# Redesigning a Minibinder for a MarR Family Regulator

The target is a bacterial DNA-binding transcriptional regulator of the MarR family.

Target sequence: MDLLNLDHQVCFPLYVLSRQITAQYRPLLDELDLTYPQYLVFLVLWEQKSLSVKALGDRLYLDSGTLTPLLKRLEQKGLLRRHRAAHDERVVEISLTDEGIALRKKAEGIPERFVHRCNMTPEQMEALRDQAVRALEALATCQLDRTEEDAR

Starting binder sequence: SEEARVERELRAYYDRQVERHIRSFRRSARAELRAAARARGIPLTPEMERAIEHDVERYAAEELDWVEIEAEGDFLKAMRRARRRLRREARRRQ

All structures and effects described here come from computation, and none has been measured in the laboratory.

## Candidate 1

Changing the binder's isoleucine 69 to methionine and arginine 92 to glutamate, both in its second helix, is predicted to boost binding. Ile69 rests against Leu62 in a target loop, whereas the longer, more flexible methionine reaches the target's helical residues Thr66 and Leu70. Position 92 makes no lasting contact either way, so improved packing at 69 is the likelier cause. Both changes are kept in the template, the best design so far and the basis for the next candidate.

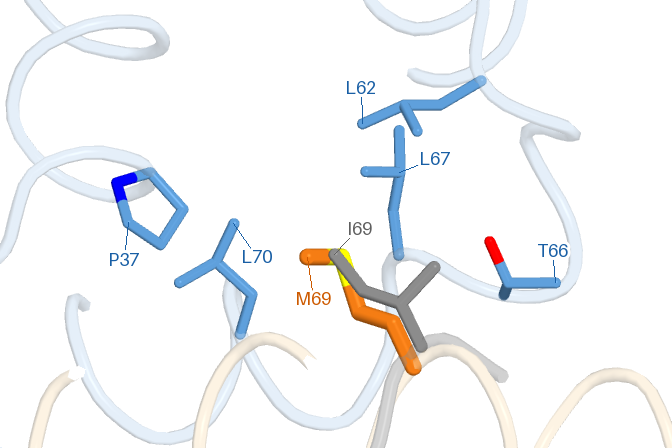
Isoleucine 69 (gray) to methionine (orange), with target residues including Leu62, Thr66 and Leu70 in blue. Dashes in these pictures mark polar contacts in a single prediction; only those that persist from model to model count as bonds in the text.

## Candidate 2

With glutamate 62 changed to aspartate and glutamate 68 to tyrosine, the binder is predicted to bind far more weakly. Asp62 keeps the salt bridge to the target's Arg26 and adds a hydrogen bond to the backbone of Tyr36. Tyr68 still touches target Pro69 but, being uncharged, loses the salt bridge to Arg73. The binder's His54 and Leu64 also let go of target Asp30 and Arg73, respectively, suggesting a wider disturbance. The template stands.

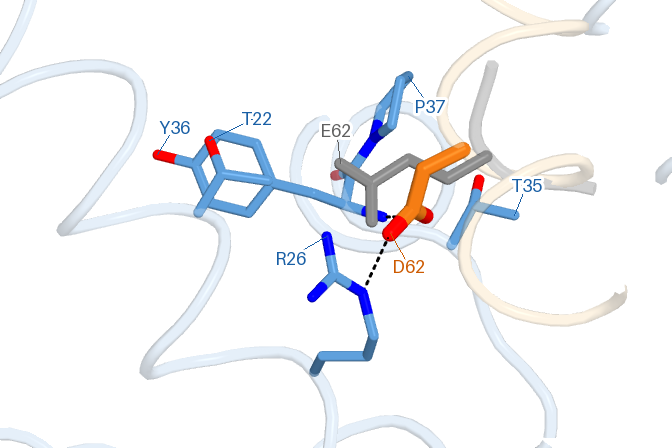
Glutamate 62 to aspartate, near the target's Arg26, Thr35 and Tyr36.

## Candidate 3

Leucine 64 to tryptophan, combined with methionine 69 to glutamine, is strongly disfavored by the calculation. In the template, Leu64 lies against the target's Arg73, and Met69 against its Thr66 and Leu70. The candidate cannot be placed reliably on the target, so its contacts are unknown. The bulky indole may not fit, or the polar amide may suit Leu70 poorly. Neither change is kept.

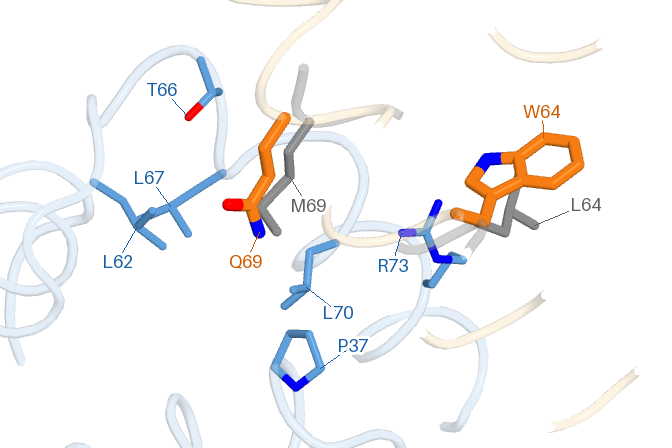
Methionine 69 to glutamine and leucine 64 to tryptophan, with the target's Thr66, Leu70 and Arg73.

## Candidate 4

Changing glutamate 62 to aspartate and glutamate 63 to tyrosine is expected to give a much weaker binder. Position 63 has no persistent contact before or after. As in candidate 2, Asp62 holds the target's Arg26 and Thr35 and bonds to the Tyr36 backbone, while binder His54 loses target Asp30. The repetition suggests that the shorter acid pulls the helix out of position, although neither candidate tests it alone. The template is retained.

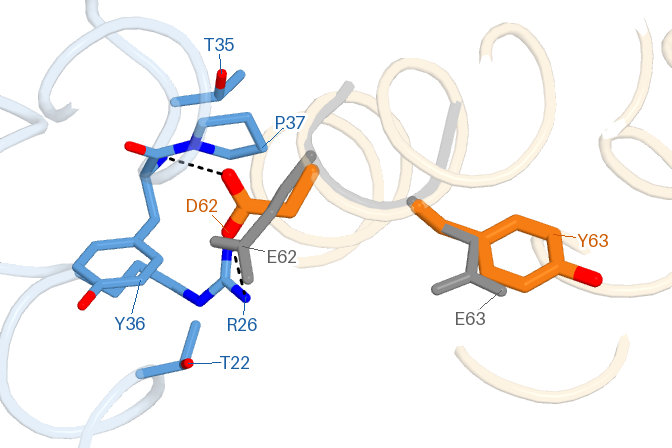
Glutamate 62 to aspartate and glutamate 63 to tyrosine, with the target's Arg26, Thr35 and Tyr36.

## Candidate 5

The pairing of arginine 58 to lysine with alanine 61 to isoleucine is predicted to diminish binding. Arg58 both lies against the target's Asp30 and forms a salt bridge with it. Lys58 pairs with target Asp30 and Asp33 but loses the packing, and binder His54 loses its hydrogen bond. Ile61, like alanine, only grazes target Thr35. Charge pairing here seems a poor substitute for close fit, and both changes are dropped.

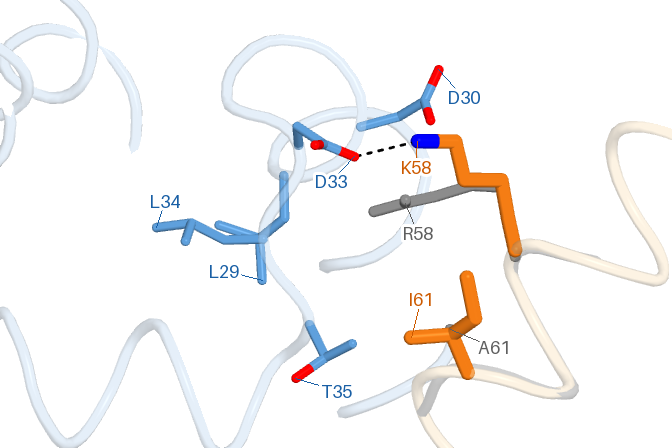
Arginine 58 to lysine and alanine 61 to isoleucine, beside the target's Asp30, Asp33 and Thr35.

## Candidate 6

Arginine 58 to leucine, together with tyrosine 59 to arginine, is favored by the calculation. Leu58 gives up the salt bridge but nestles against both Arg26 and Asp30 on a target helix. Arg59 touches target Arg26 as the tyrosine did, despite bringing like charges close together.

Charged side chains also have nonpolar carbons that a leucine can cover, and this packing may outweigh the electrostatic cost. The two contributions cannot be separated, and both changes enter the template.

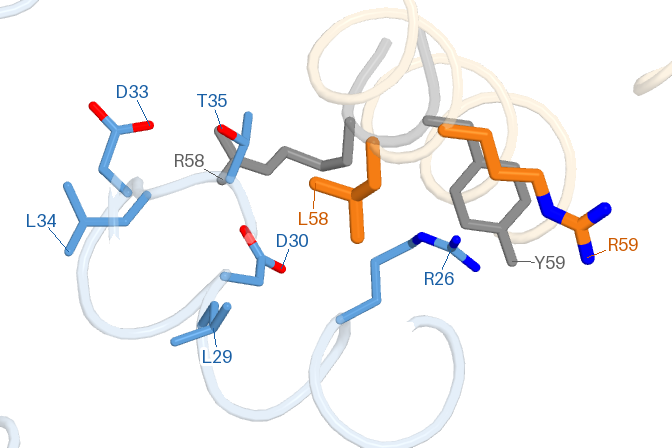
Arginine 58 to leucine and tyrosine 59 to arginine, with the target's Arg26 and Asp30.

## Candidate 7

When tryptophan 66 is changed to methionine and lysine 77 to arginine, the design is predicted to bind more weakly. Met66 preserves the contact with the target's Pro37, and neither residue at 77 engages the target consistently. The contacts alone do not explain the loss, though a flat aromatic ring may cover proline better than a flexible chain does. The template stays as it is.

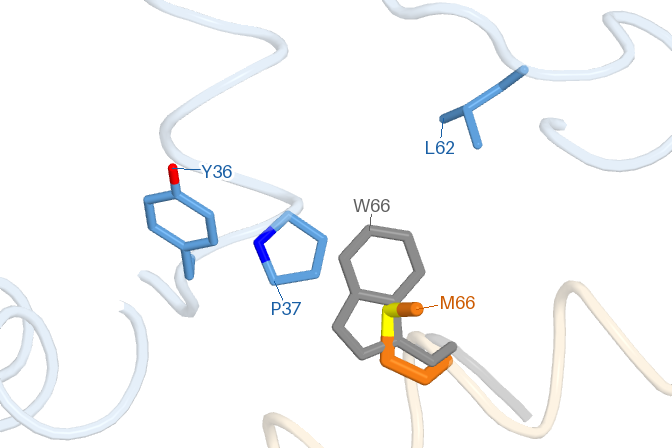
Tryptophan 66 to methionine, near the target's Tyr36, Pro37 and Leu62.

## Candidate 8

Changing glutamate 62 to valine and methionine 69 to threonine is predicted to diminish binding sharply. No dependable arrangement of the complex emerges. Valine cannot reproduce the salt bridge from Glu62 to the target's Arg26, and threonine may be too short to reach target Leu70. Both are also branched at the beta carbon, which tends to destabilize helices. The candidate is set aside.

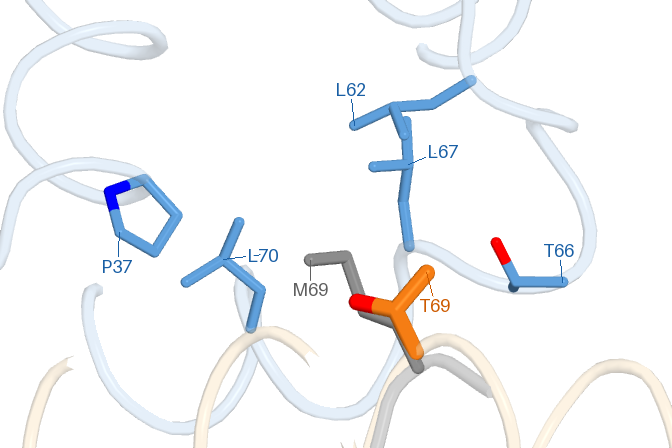
Methionine 69 to threonine, laid onto the template's pose near the target's Thr66 and Leu70.

## Candidate 9

The calculation strongly disfavors arginine 59 to proline combined with glutamate 62 to alanine. Both template residues contact the target's Arg26, but how the candidate would sit is uncertain. Proline lacks the backbone NH needed for helical hydrogen bonding and may kink the binding helix, while alanine removes the acid that pairs with Arg26. Either could account for the result, and neither is carried forward.

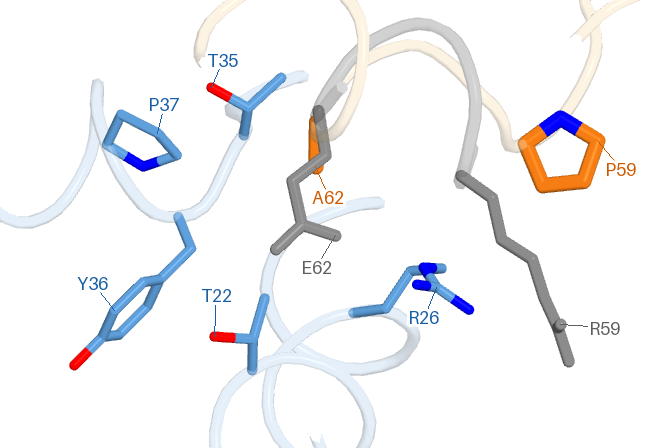
Glutamate 62 to alanine and arginine 59 to proline, with the target's Arg26 and Thr35.

## Candidate 10

With histidine 54 changed to aspartate and glutamate 72 to alanine, the design is expected to be a weaker binder. His54 forms a hydrogen bond with the target's Asp30, whereas Asp54 makes no stable contact, plausibly because the two acids repel. Ala72 still touches target Thr66 and Pro69, though it offers less surface than glutamate. The lost hydrogen bond is the more visible explanation. The template is unchanged.

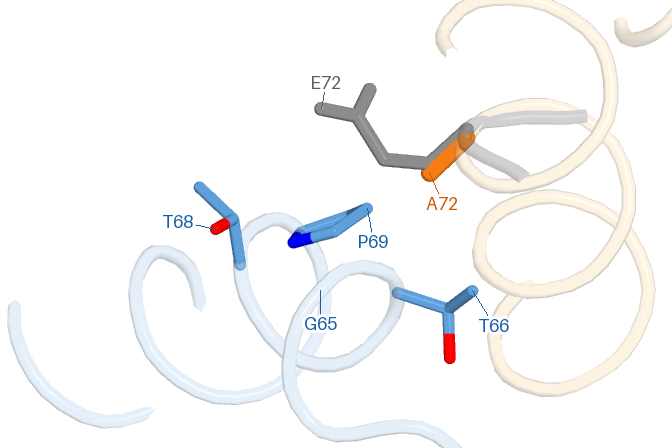
Glutamate 72 to alanine, beside the target's Thr66 and Pro69.

## Candidate 11

Arginine 59 to serine, along with methionine 69 to leucine, is predicted to diminish binding greatly. Ser59 still touches the target's Arg26 and removes the like-charge pairing, but it is small and a poorer helix former. Leu69 keeps target Thr66 while trading Leu70 for Leu67. Since isoleucine also misses Leu70, methionine's unbranched reach may matter more than hydrophobicity alone. Both changes are discarded.

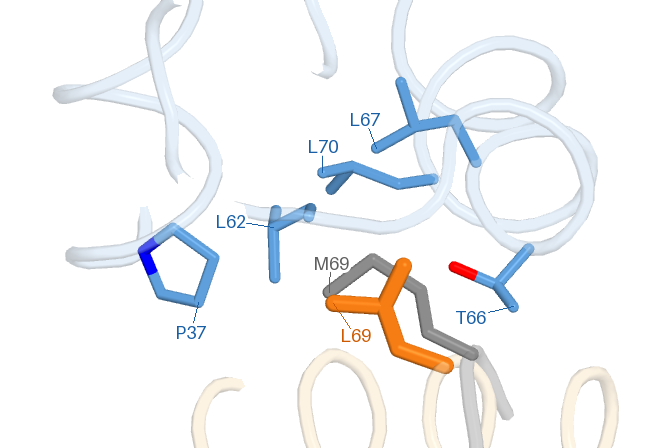
Methionine 69 to leucine, among the target's Thr66, Leu67 and Leu70.

## Candidate 12

A binder with glutamate 68 changed to tyrosine and arginine 80 to asparagine is predicted to bind much more weakly. Position 80 forms no regular contact in either version. Tyr68 again retains the target's Pro69 and forfeits the salt bridge to its Arg73. Taken with candidate 2, this points to a need for negative charge at 68, although the accompanying changes may contribute. The template remains in place.

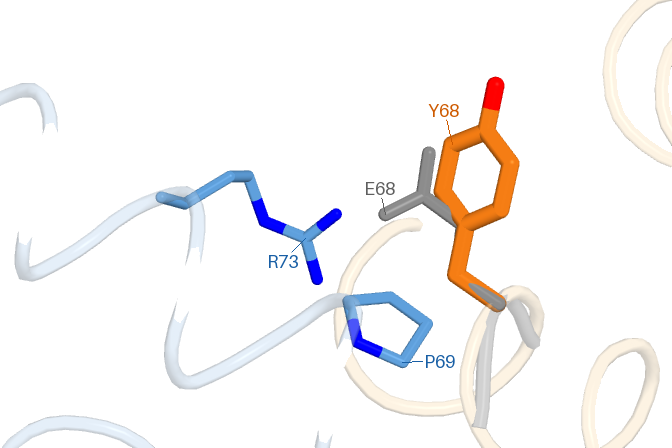
Glutamate 68 to tyrosine, with the target's Pro69 and Arg73.

## Candidate 13

Changing glutamate 62 to arginine and leucine 64 to glutamate is heavily disfavored by the calculation. The model yields no trustworthy binding mode. Arg62 would put a positive charge where the target's Arg26 previously found an acid. Glu64 might in principle pair with target Arg73, which Leu64 leans against, but any benefit is evidently insufficient. Neither change is adopted.

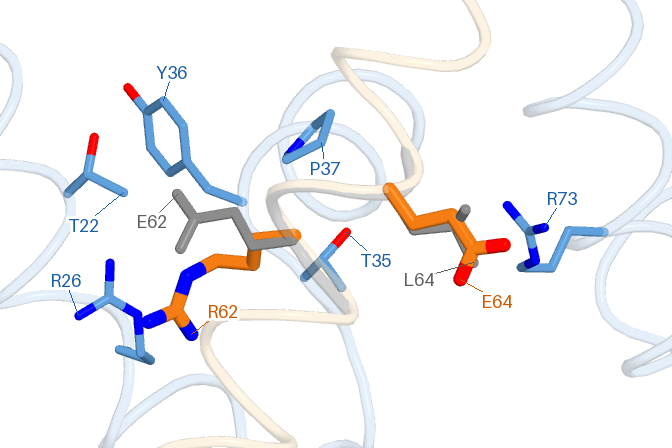
Glutamate 62 to arginine and leucine 64 to glutamate, laid onto the template's pose near the target's Arg26 and Arg73.

## Candidate 14

Glutamate 62 to serine, paired with arginine 84 to glutamate, is expected to make a far weaker binder. Ser62 stays against Thr35 in a target loop but loses the salt bridge to target Arg26. Position 84 has no sustained contact with either side chain, so the missing salt bridge is the most direct explanation. The template is kept.

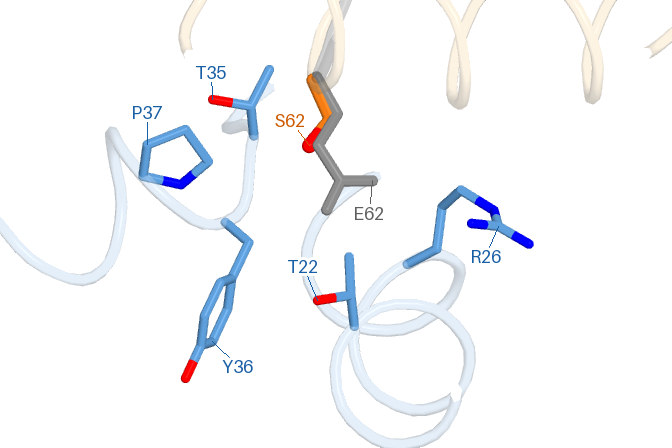
Glutamate 62 to serine, near the target's Arg26 and Thr35.

## Candidate 15

With methionine 69 changed to glutamine and glutamate 72 to tyrosine, the design is predicted to bind far more weakly. In the template, these residues together cover the target's Thr66, Pro69 and Leu70. The candidate's position on the target is unresolved, as with the other Gln69 design, candidate 3. A polar group may be unwelcome at 69, though crowding by Tyr72 is also possible. The template stands.

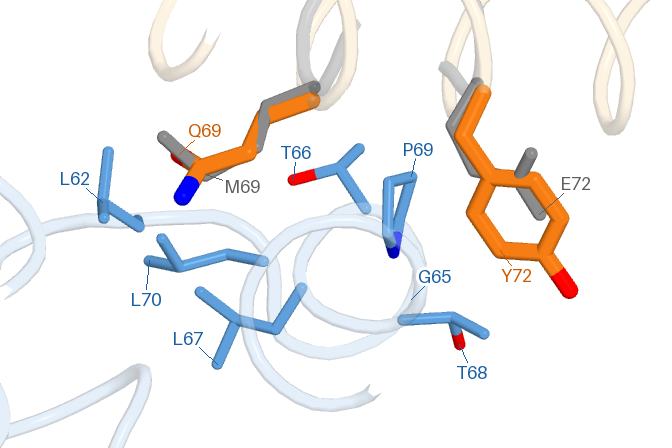
Methionine 69 to glutamine and glutamate 72 to tyrosine, laid onto the template's pose near the target's Thr66, Pro69 and Leu70.

## What the target wants from a binder

The best design is candidate 6, which carries Leu58, Arg59, Met69 and Glu92. Its interface is modelled with confidence, and it is predicted to bind far more tightly than the starting design.

Final binder sequence: SEEARVERELRAYYDRQVERHIRSFRRSARAELRAAARARGIPLTPEMERAIEHDVELRAAEELDWVEMEAEGDFLKAMRRARRRLRREARERQ

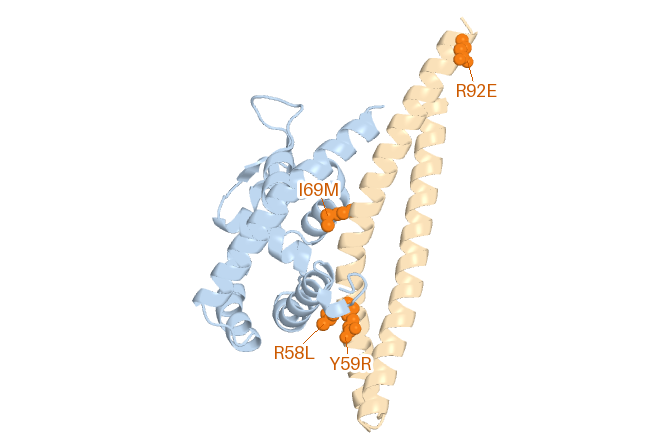
The final complex, with the target in pale blue, the binder in pale orange and the side chains that differ from the start as orange spheres.

The predictions favor a single binding helix that presents acids to the target's arginines: Glu62 to Arg26 and Glu68 to Arg73. The binder's Asp65, never varied, also pairs with Arg73 and forms hydrogen bonds to target Thr35 and Gln38. His54 supplies a hydrogen bond to target Asp30.

Around these polar contacts, the calculation favors close packing. The binder's Leu58 and Arg59 meet target Arg26, aromatic Trp66 covers Pro37, and long, nonpolar Met69 reaches Thr66 and Leu70. Binder residues Leu64, Glu72 and Leu76 complete the surface against target Arg73, Pro69 and Gly65, respectively.

The predictions argue against shortening, neutralizing or reversing the acid at 62, removing the charge at 68, placing an acid at 54, using branched or polar residues at 69, and putting proline in the binding helix. Because every candidate carries paired changes, these preferences are inferences, firmest where the same pattern recurs.